The starting design is a 70-residue minibinder that lays two helices against a LytTR family transcriptional regulator from Lactiplantibacillus plantarum. All structures and binding effects described here are predicted by computation, not measured in a laboratory.

Target sequence: MEALTNQQFINVFQDCSLIKLPLQSVSRFYTANKRLYCETTTGAYLVHSHLHTLMDQLPPHQFLRISSSEIVRIACVKNFTLTKWGSFQVNLTTGTTTYASRRYTQQIRKAAQL

Starting binder: QAQQLQGMLPIFRRQLAEAIERVLRGGPTREEIEEVPILARIVAALPRLIAEAERRERRQRGQHGQHQQQ

On the binder's first helix, Met8, Ile11 and Phe12 gather around Phe80, which lies on a target strand, while Gln4 and Leu5 meet a target helix at Tyr104 and Ile108. Binder Arg14 and Gln15 add hydrogen bonds to the target's backbone. On the second helix, Ile38, Ile42, Ala45, Leu46 and Leu49 cover the target's surface from Gln107 to Leu114, with binder Arg41 and Arg48 hydrogen-bonding to the backbone there.

Each round edits the parent sequence, meaning the best design up to that point.

## Round 1: Q4H

What does Q4H do near the start of the first helix? Predicted affinity is about the same. Gln4 rests against target Tyr104 and hydrogen-bonds to it, whereas histidine keeps only the packing. That hydrogen bond therefore seems to contribute little. The parent sequence keeps Gln4.

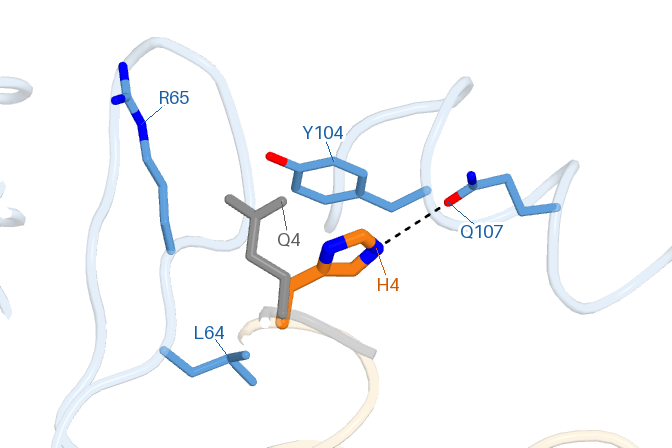
Q4H is shown with the old side chain in gray, the new one in orange, and target Leu64, Arg65, Tyr104 and Gln107 in blue. Only one of the repeated predictions is pictured each time, with dashes for its possible hydrogen bonds; the text follows the consensus of the predictions, so the two can differ.

## Round 2: L5Y/I11Y

How does the first helix fare with two tyrosines, L5Y/I11Y? Predicted affinity is far lower, and both edits are dropped. In the parent sequence, Leu5 touches target Ile108, and Ile11 sits among target Ile74, Val77 and Phe80. The variant cannot be placed reliably on the target. Bulky rings may crowd these sites, though this pair cannot show which edit is responsible.

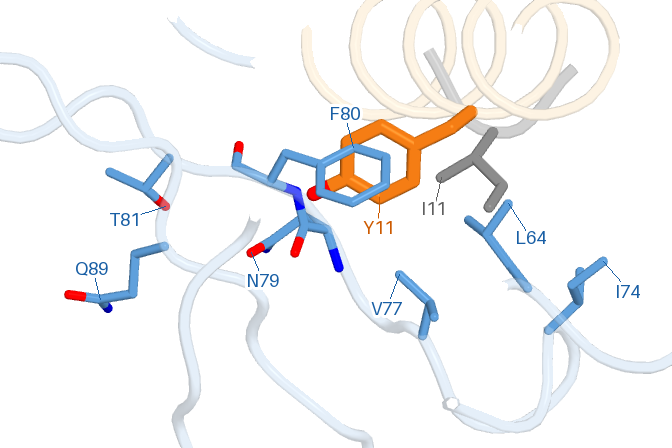
I11Y is laid onto the parent's pose, near target Ile74, Val77 and Phe80.

## Round 3: I11F

What about a single ring with no hydroxyl, I11F? Again predicted affinity is much lower, so Ile11 stays. Its contacts with target Ile74, Val77 and Phe80 give way to an uncertain binding arrangement. Since phenylalanine is also hydrophobic, the likely problem is its size or shape.

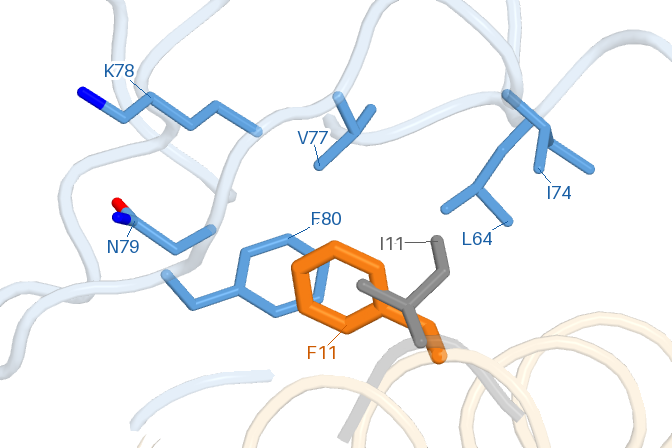
I11F is overlaid on the parent's pose, with target Leu64, Ile74, Val77 and Phe80.

## Round 4: L5W/Q15L

What follows when L5W/Q15L changes both ends of the first helix's contact strip? The variant has far lower predicted affinity and is set aside. No dependable pose emerges. Tryptophan adds bulk where Leu5 meets target Ile108, and a leucine side chain cannot make Gln15's hydrogen bond to the backbone of target Phe80. Either change could account for the loss.

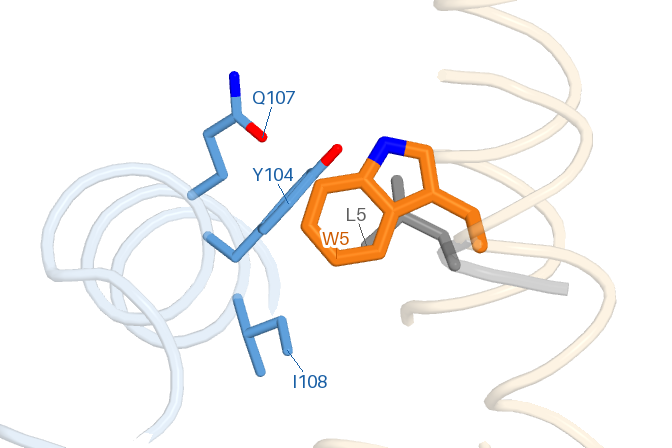
L5W is shown beside target Tyr104, Gln107 and Ile108.

## Round 5: Q3T

Does Q3T, a shorter polar residue early in the first helix, make a difference? Predicted affinity is essentially unchanged. Neither glutamine nor threonine keeps a consistent contact with the target, which probably explains the tolerance. The edit is not kept.

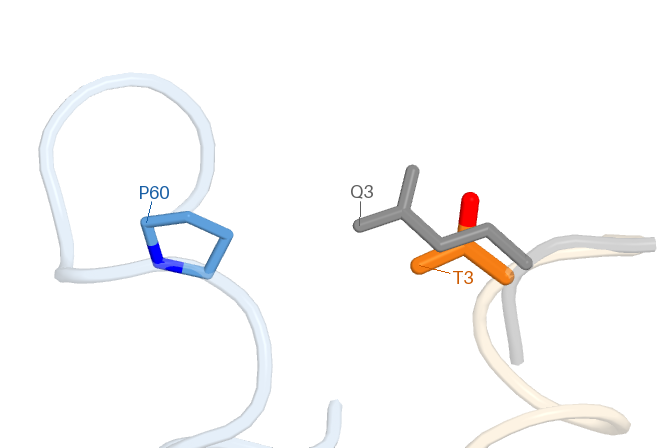
Q3T is shown with target Pro60.

## Round 6: F12R

How does the target respond to a positive charge in the middle of the first helix, F12R? Predicted affinity is far lower. Phe12 lies against target Phe80 and Phe88, while the arginine variant finds no clear placement. Losing an aromatic partner and burying a charge among those rings are both plausible costs. Phe12 remains.

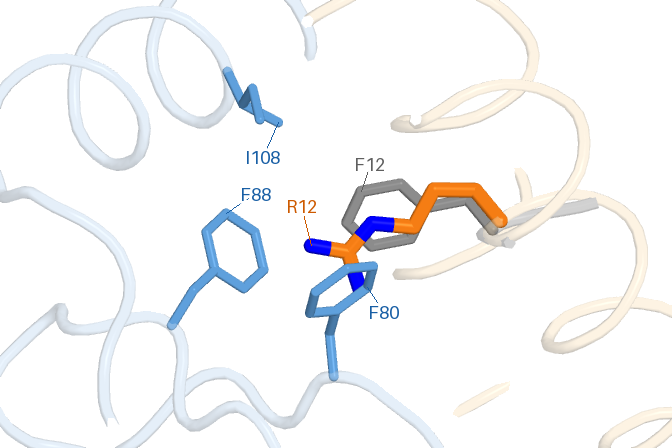
F12R is laid onto the parent's pose, near target Phe80, Phe88 and Ile108.

## Round 7: M8Y

What happens when M8Y trades a flexible side chain on the first helix for a ring? Predicted affinity is higher, and this variant becomes the parent sequence. Tyr8 keeps methionine's contacts with target Leu64, Phe80 and Ile108 and also reaches Thr105. A less flexible side chain may suit this largely nonpolar hollow.

The second helix adjusts too. Binder Arg41 gains a hydrogen bond to the backbone of target Ala112, binder Arg48 loses its bond to target Ala111, and binder Ile42 leaves target Phe88.

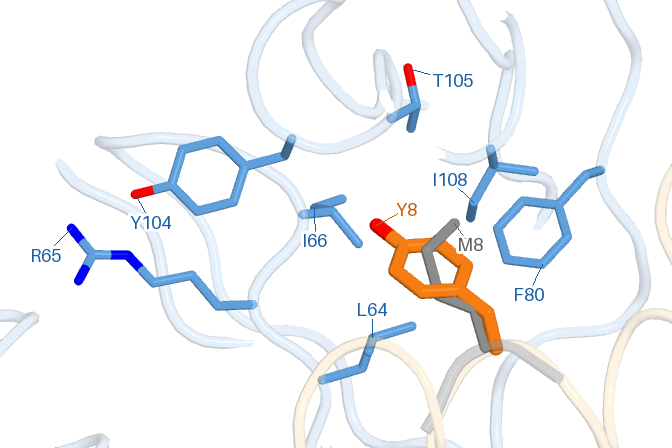
M8Y is shown among target Leu64, Phe80, Tyr104, Thr105 and Ile108.

## Round 8: F12D/L46V

What comes of editing both helices with F12D/L46V? The result is much lower predicted affinity, and neither edit is retained. The model is unsure where this variant sits. Aspartate puts a short, charged group where Phe12 meets target Phe80 and Phe88, and valine shortens the side chain that reaches target Ile108. Round 6 casts suspicion on F12D, but the effect of L46V is not separated out.

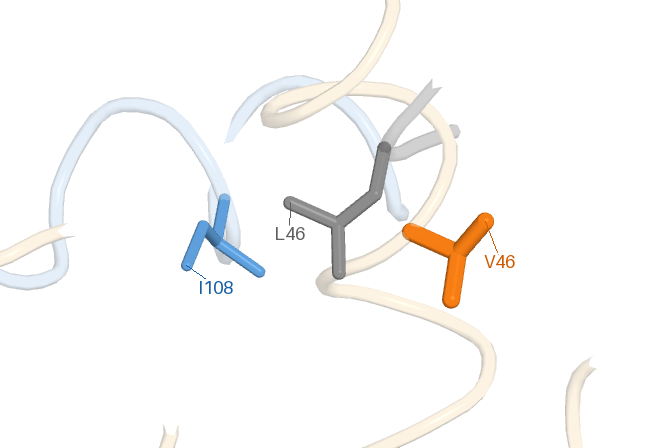
L46V is overlaid on the parent's pose, next to target Ile108.

## Round 9: I42E/L49F

How does the second helix take I42E/L49F? Predicted affinity is far lower, leaving the parent sequence as it is. Binder Ile42 normally contacts target Ile108 and Leu114, and binder Leu49 lies along target Gln107, Ile108 and Ala111. With both changed, no trustworthy pose is found. Glutamate probably suits its nonpolar neighbours poorly, although the larger ring at position 49 could also interfere.

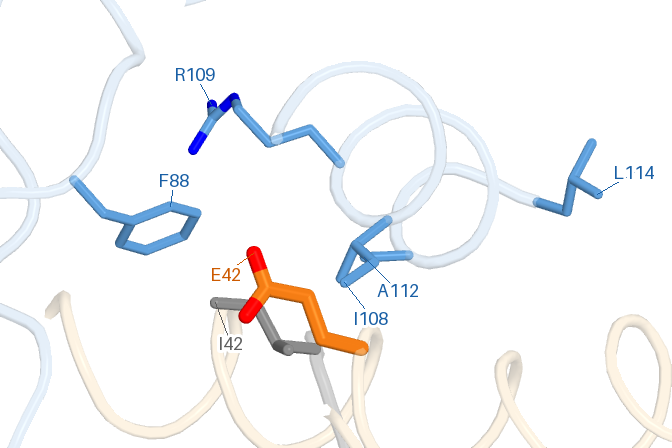
I42E is shown with target Phe88, Ile108, Arg109, Ala112 and Leu114.

## Round 10: F12E

Glutamate reaches farther than aspartate, so what does F12E do on its own? It too gives far lower predicted affinity and is discarded. No well-defined interface replaces the one in which Phe12 meets target Phe80 and Phe88. As both positive and negative residues fare badly here, the site appears to need a nonpolar partner.

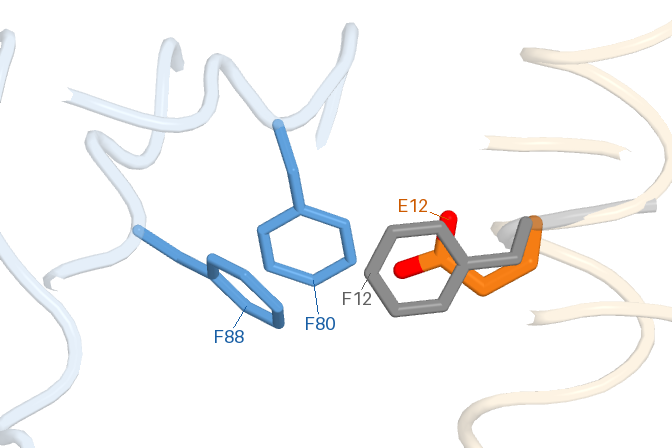
F12E is laid onto the parent's pose, beside target Phe80 and Phe88.

## Round 11: Y8I/I11V

What if two neighbours on the first helix's binding face shrink together, as in Y8I/I11V? Predicted affinity is higher, and both edits enter the parent sequence. Ile8 holds on to target Leu64 and Phe80, gives up Thr105 and Ile108, and picks up Ile74. Val11 keeps target Phe80 but, in this model, loses Ile74 and Val77.

Elsewhere, binder Gln4 shifts its packing from target Tyr104 to Leu64 and forms a backbone-to-backbone hydrogen bond with target Pro60. Binder Ile42 regains target Phe88, while binder Arg41 loses its bond to target Ala112. The smaller pair may let the helix settle differently, but neither edit can be credited alone.

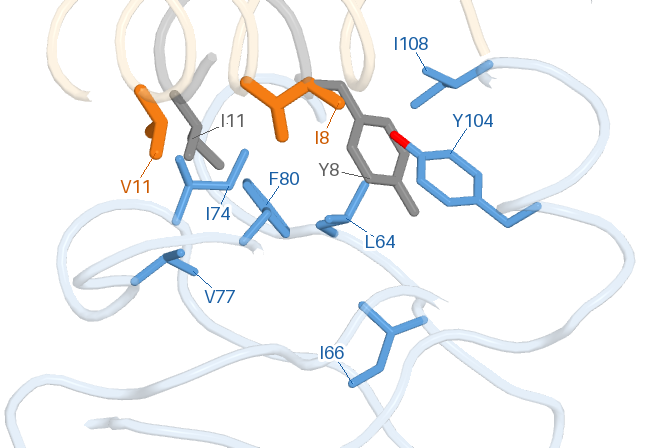
Y8I/I11V is shown among target Leu64, Ile74, Val77, Phe80 and Ile108.

## Round 12: P10V

Does P10V, within the first helix, change the prediction? It gives higher predicted affinity and is carried forward. Pro10 has no lasting contact with the target, and Val10 only grazes target Ile74, so direct packing explains little. Proline lacks the backbone NH needed for helical hydrogen bonding, and replacing it may steady the helix.

Nearby contacts rearrange. Binder Gln1 hydrogen-bonds to target Gln107, binder Gln4 meets target Arg65, and binder Ile8 exchanges target Ile74 for Phe88. Binder Gln3 and Gln4 lose their links to target Pro60.

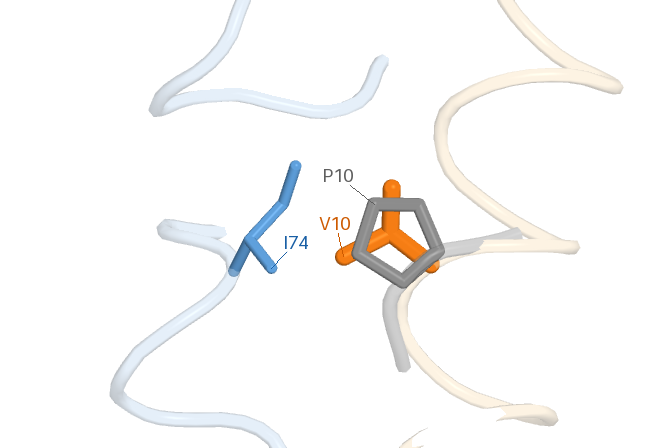
P10V is shown near target Ile74, with the previous binder laid onto the new pose.

## Round 13: I20V

What is the effect of trimming a side chain farther along the first helix, I20V? Predicted affinity stays about level. Neither residue is in steady touch with the target, so the missing carbon presumably matters little to the interface. The parent sequence retains Ile20.

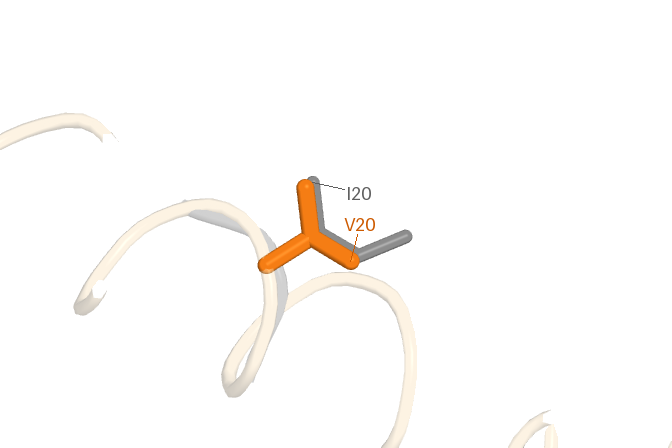
I20V is shown with no target residue close enough to draw.

## Round 14: V11F

With positions 8 and 10 now changed, how does V11F fare? Predicted affinity is much lower, and Val11 stays. In the current parent sequence valine nestles against target Val77 and Phe80, whereas the phenylalanine variant has no convincing placement. Together with round 3, this suggests that the site lacks room for a ring in either background.

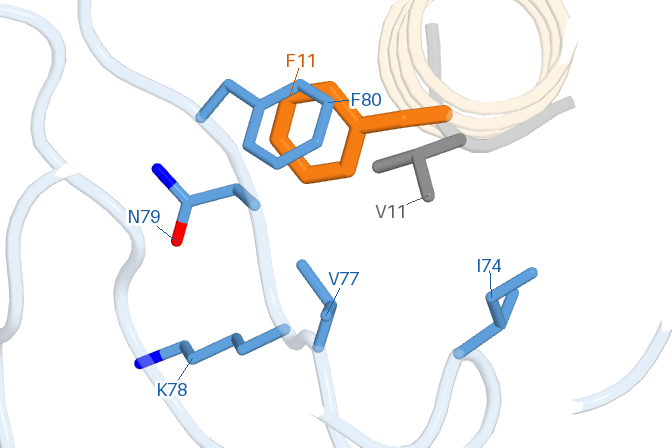
V11F is overlaid on the parent's pose, near target Ile74, Val77 and Phe80.

## Round 15: I8F

What does the same ring do one helical turn earlier, in I8F? There is no appreciable change in predicted affinity. Like Ile8, Phe8 touches target Leu64, Phe80 and Tyr104, but it trades Phe88 for Ile66, Ala100 and Ile108. Binder Leu5 gains target Ile108, while binder Gln1 loses its bond to target Gln107 and binder Phe12 leaves target Leu82. The gains and losses may cancel. Ile8 is kept.

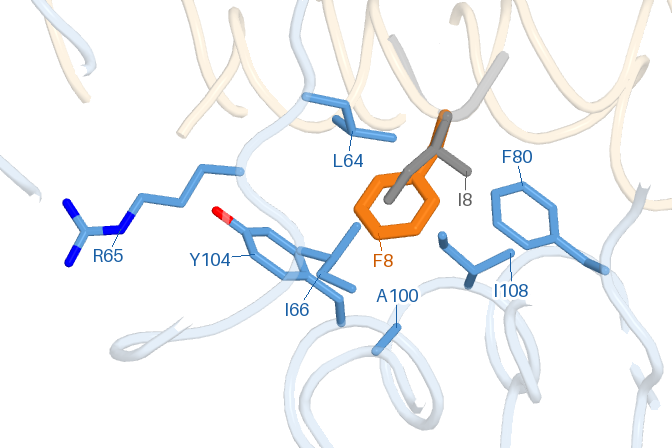
I8F is shown among target Leu64, Ile66, Phe80, Ala100, Tyr104 and Ile108.

## Round 16: V11I

What happens when V11I restores the starting residue? Predicted affinity is about the same, so the parent sequence keeps valine. Isoleucine adds target Ile74 to the contacts with Val77 and Phe80, with no evident benefit. This hints that Y8I matters more than I11V in round 11, though the intervening P10V edit makes the comparison indirect.

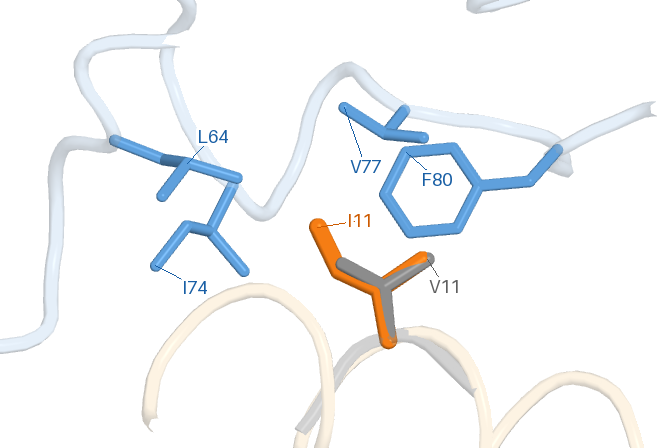
V11I is shown with target Leu64, Ile74, Val77 and Phe80.

## Round 17: R48M

Does removing a charge from the second helix with R48M matter? Predicted affinity hardly moves, and the edit is not adopted. Although Arg48 bonds to the backbone of target Ala111 in the starting design, it has no stable target contact in the parent sequence, and methionine makes none either. Binder Gln1 loses its hydrogen bond to target Gln107, which suggests that this bond is also dispensable.

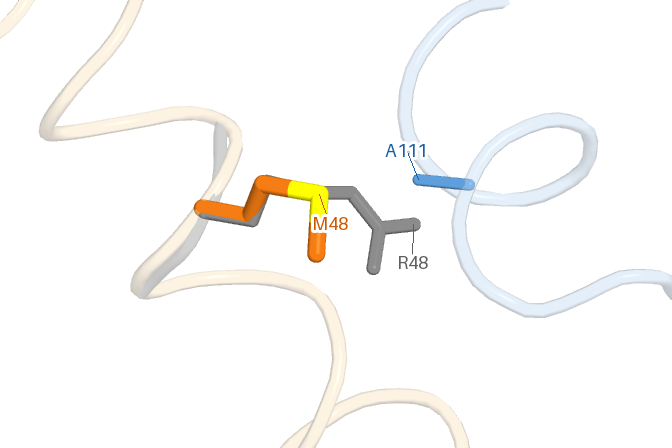
R48M is shown near target Ala111.

## The resulting design

The best design overall is the parent sequence from round 12. It differs from the start by M8I/P10V/I11V, has far higher predicted affinity, and its interface is modelled with confidence.

Final binder: QAQQLQGILVVFRRQLAEAIERVLRGGPTREEIEEVPILARIVAALPRLIAEAERRERRQRGQHGQHQQQ

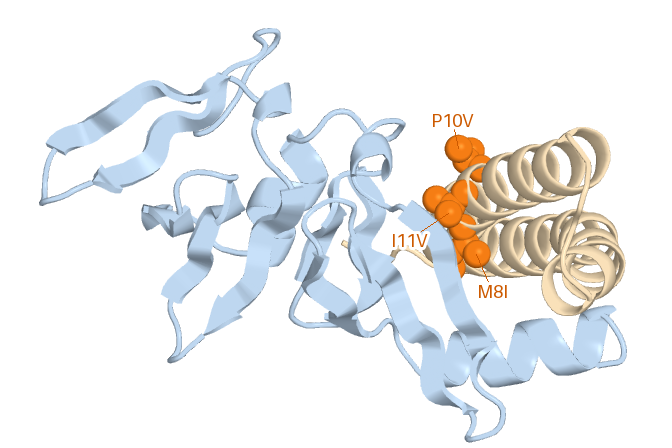
The whole final complex is shown with the target in pale blue, the binder in pale orange, and side chains that differ from the start as orange spheres.

The predictions favor a hydrophobic cluster around target Phe80, built from binder positions 8, 11 and 12. Position 8 is accommodating, with isoleucine and phenylalanine performing alike and tyrosine ranking above methionine. Position 11 calls for a compact, branched residue, valine or isoleucine. Position 12 does best with phenylalanine among the residues tried, and valine is preferred to proline at position 10.

Around that cluster, the final model has binder Arg14, Gln15 and Arg41 hydrogen-bonding to the target's backbone, and binder Leu5 against target Tyr104. Binder Ile38, Ile42, Ala45, Leu46 and Leu49 form a nonpolar face over target Ile108, Ala111, Ala112 and Leu114. None of these binder positions is edited alone, so keeping their chemistry is a cautious choice, while the edits at positions 3, 4, 20 and 48 make little difference. Above all, the predictions favor keeping rings out of position 11, charges out of position 12, and proline out of the middle of the first helix.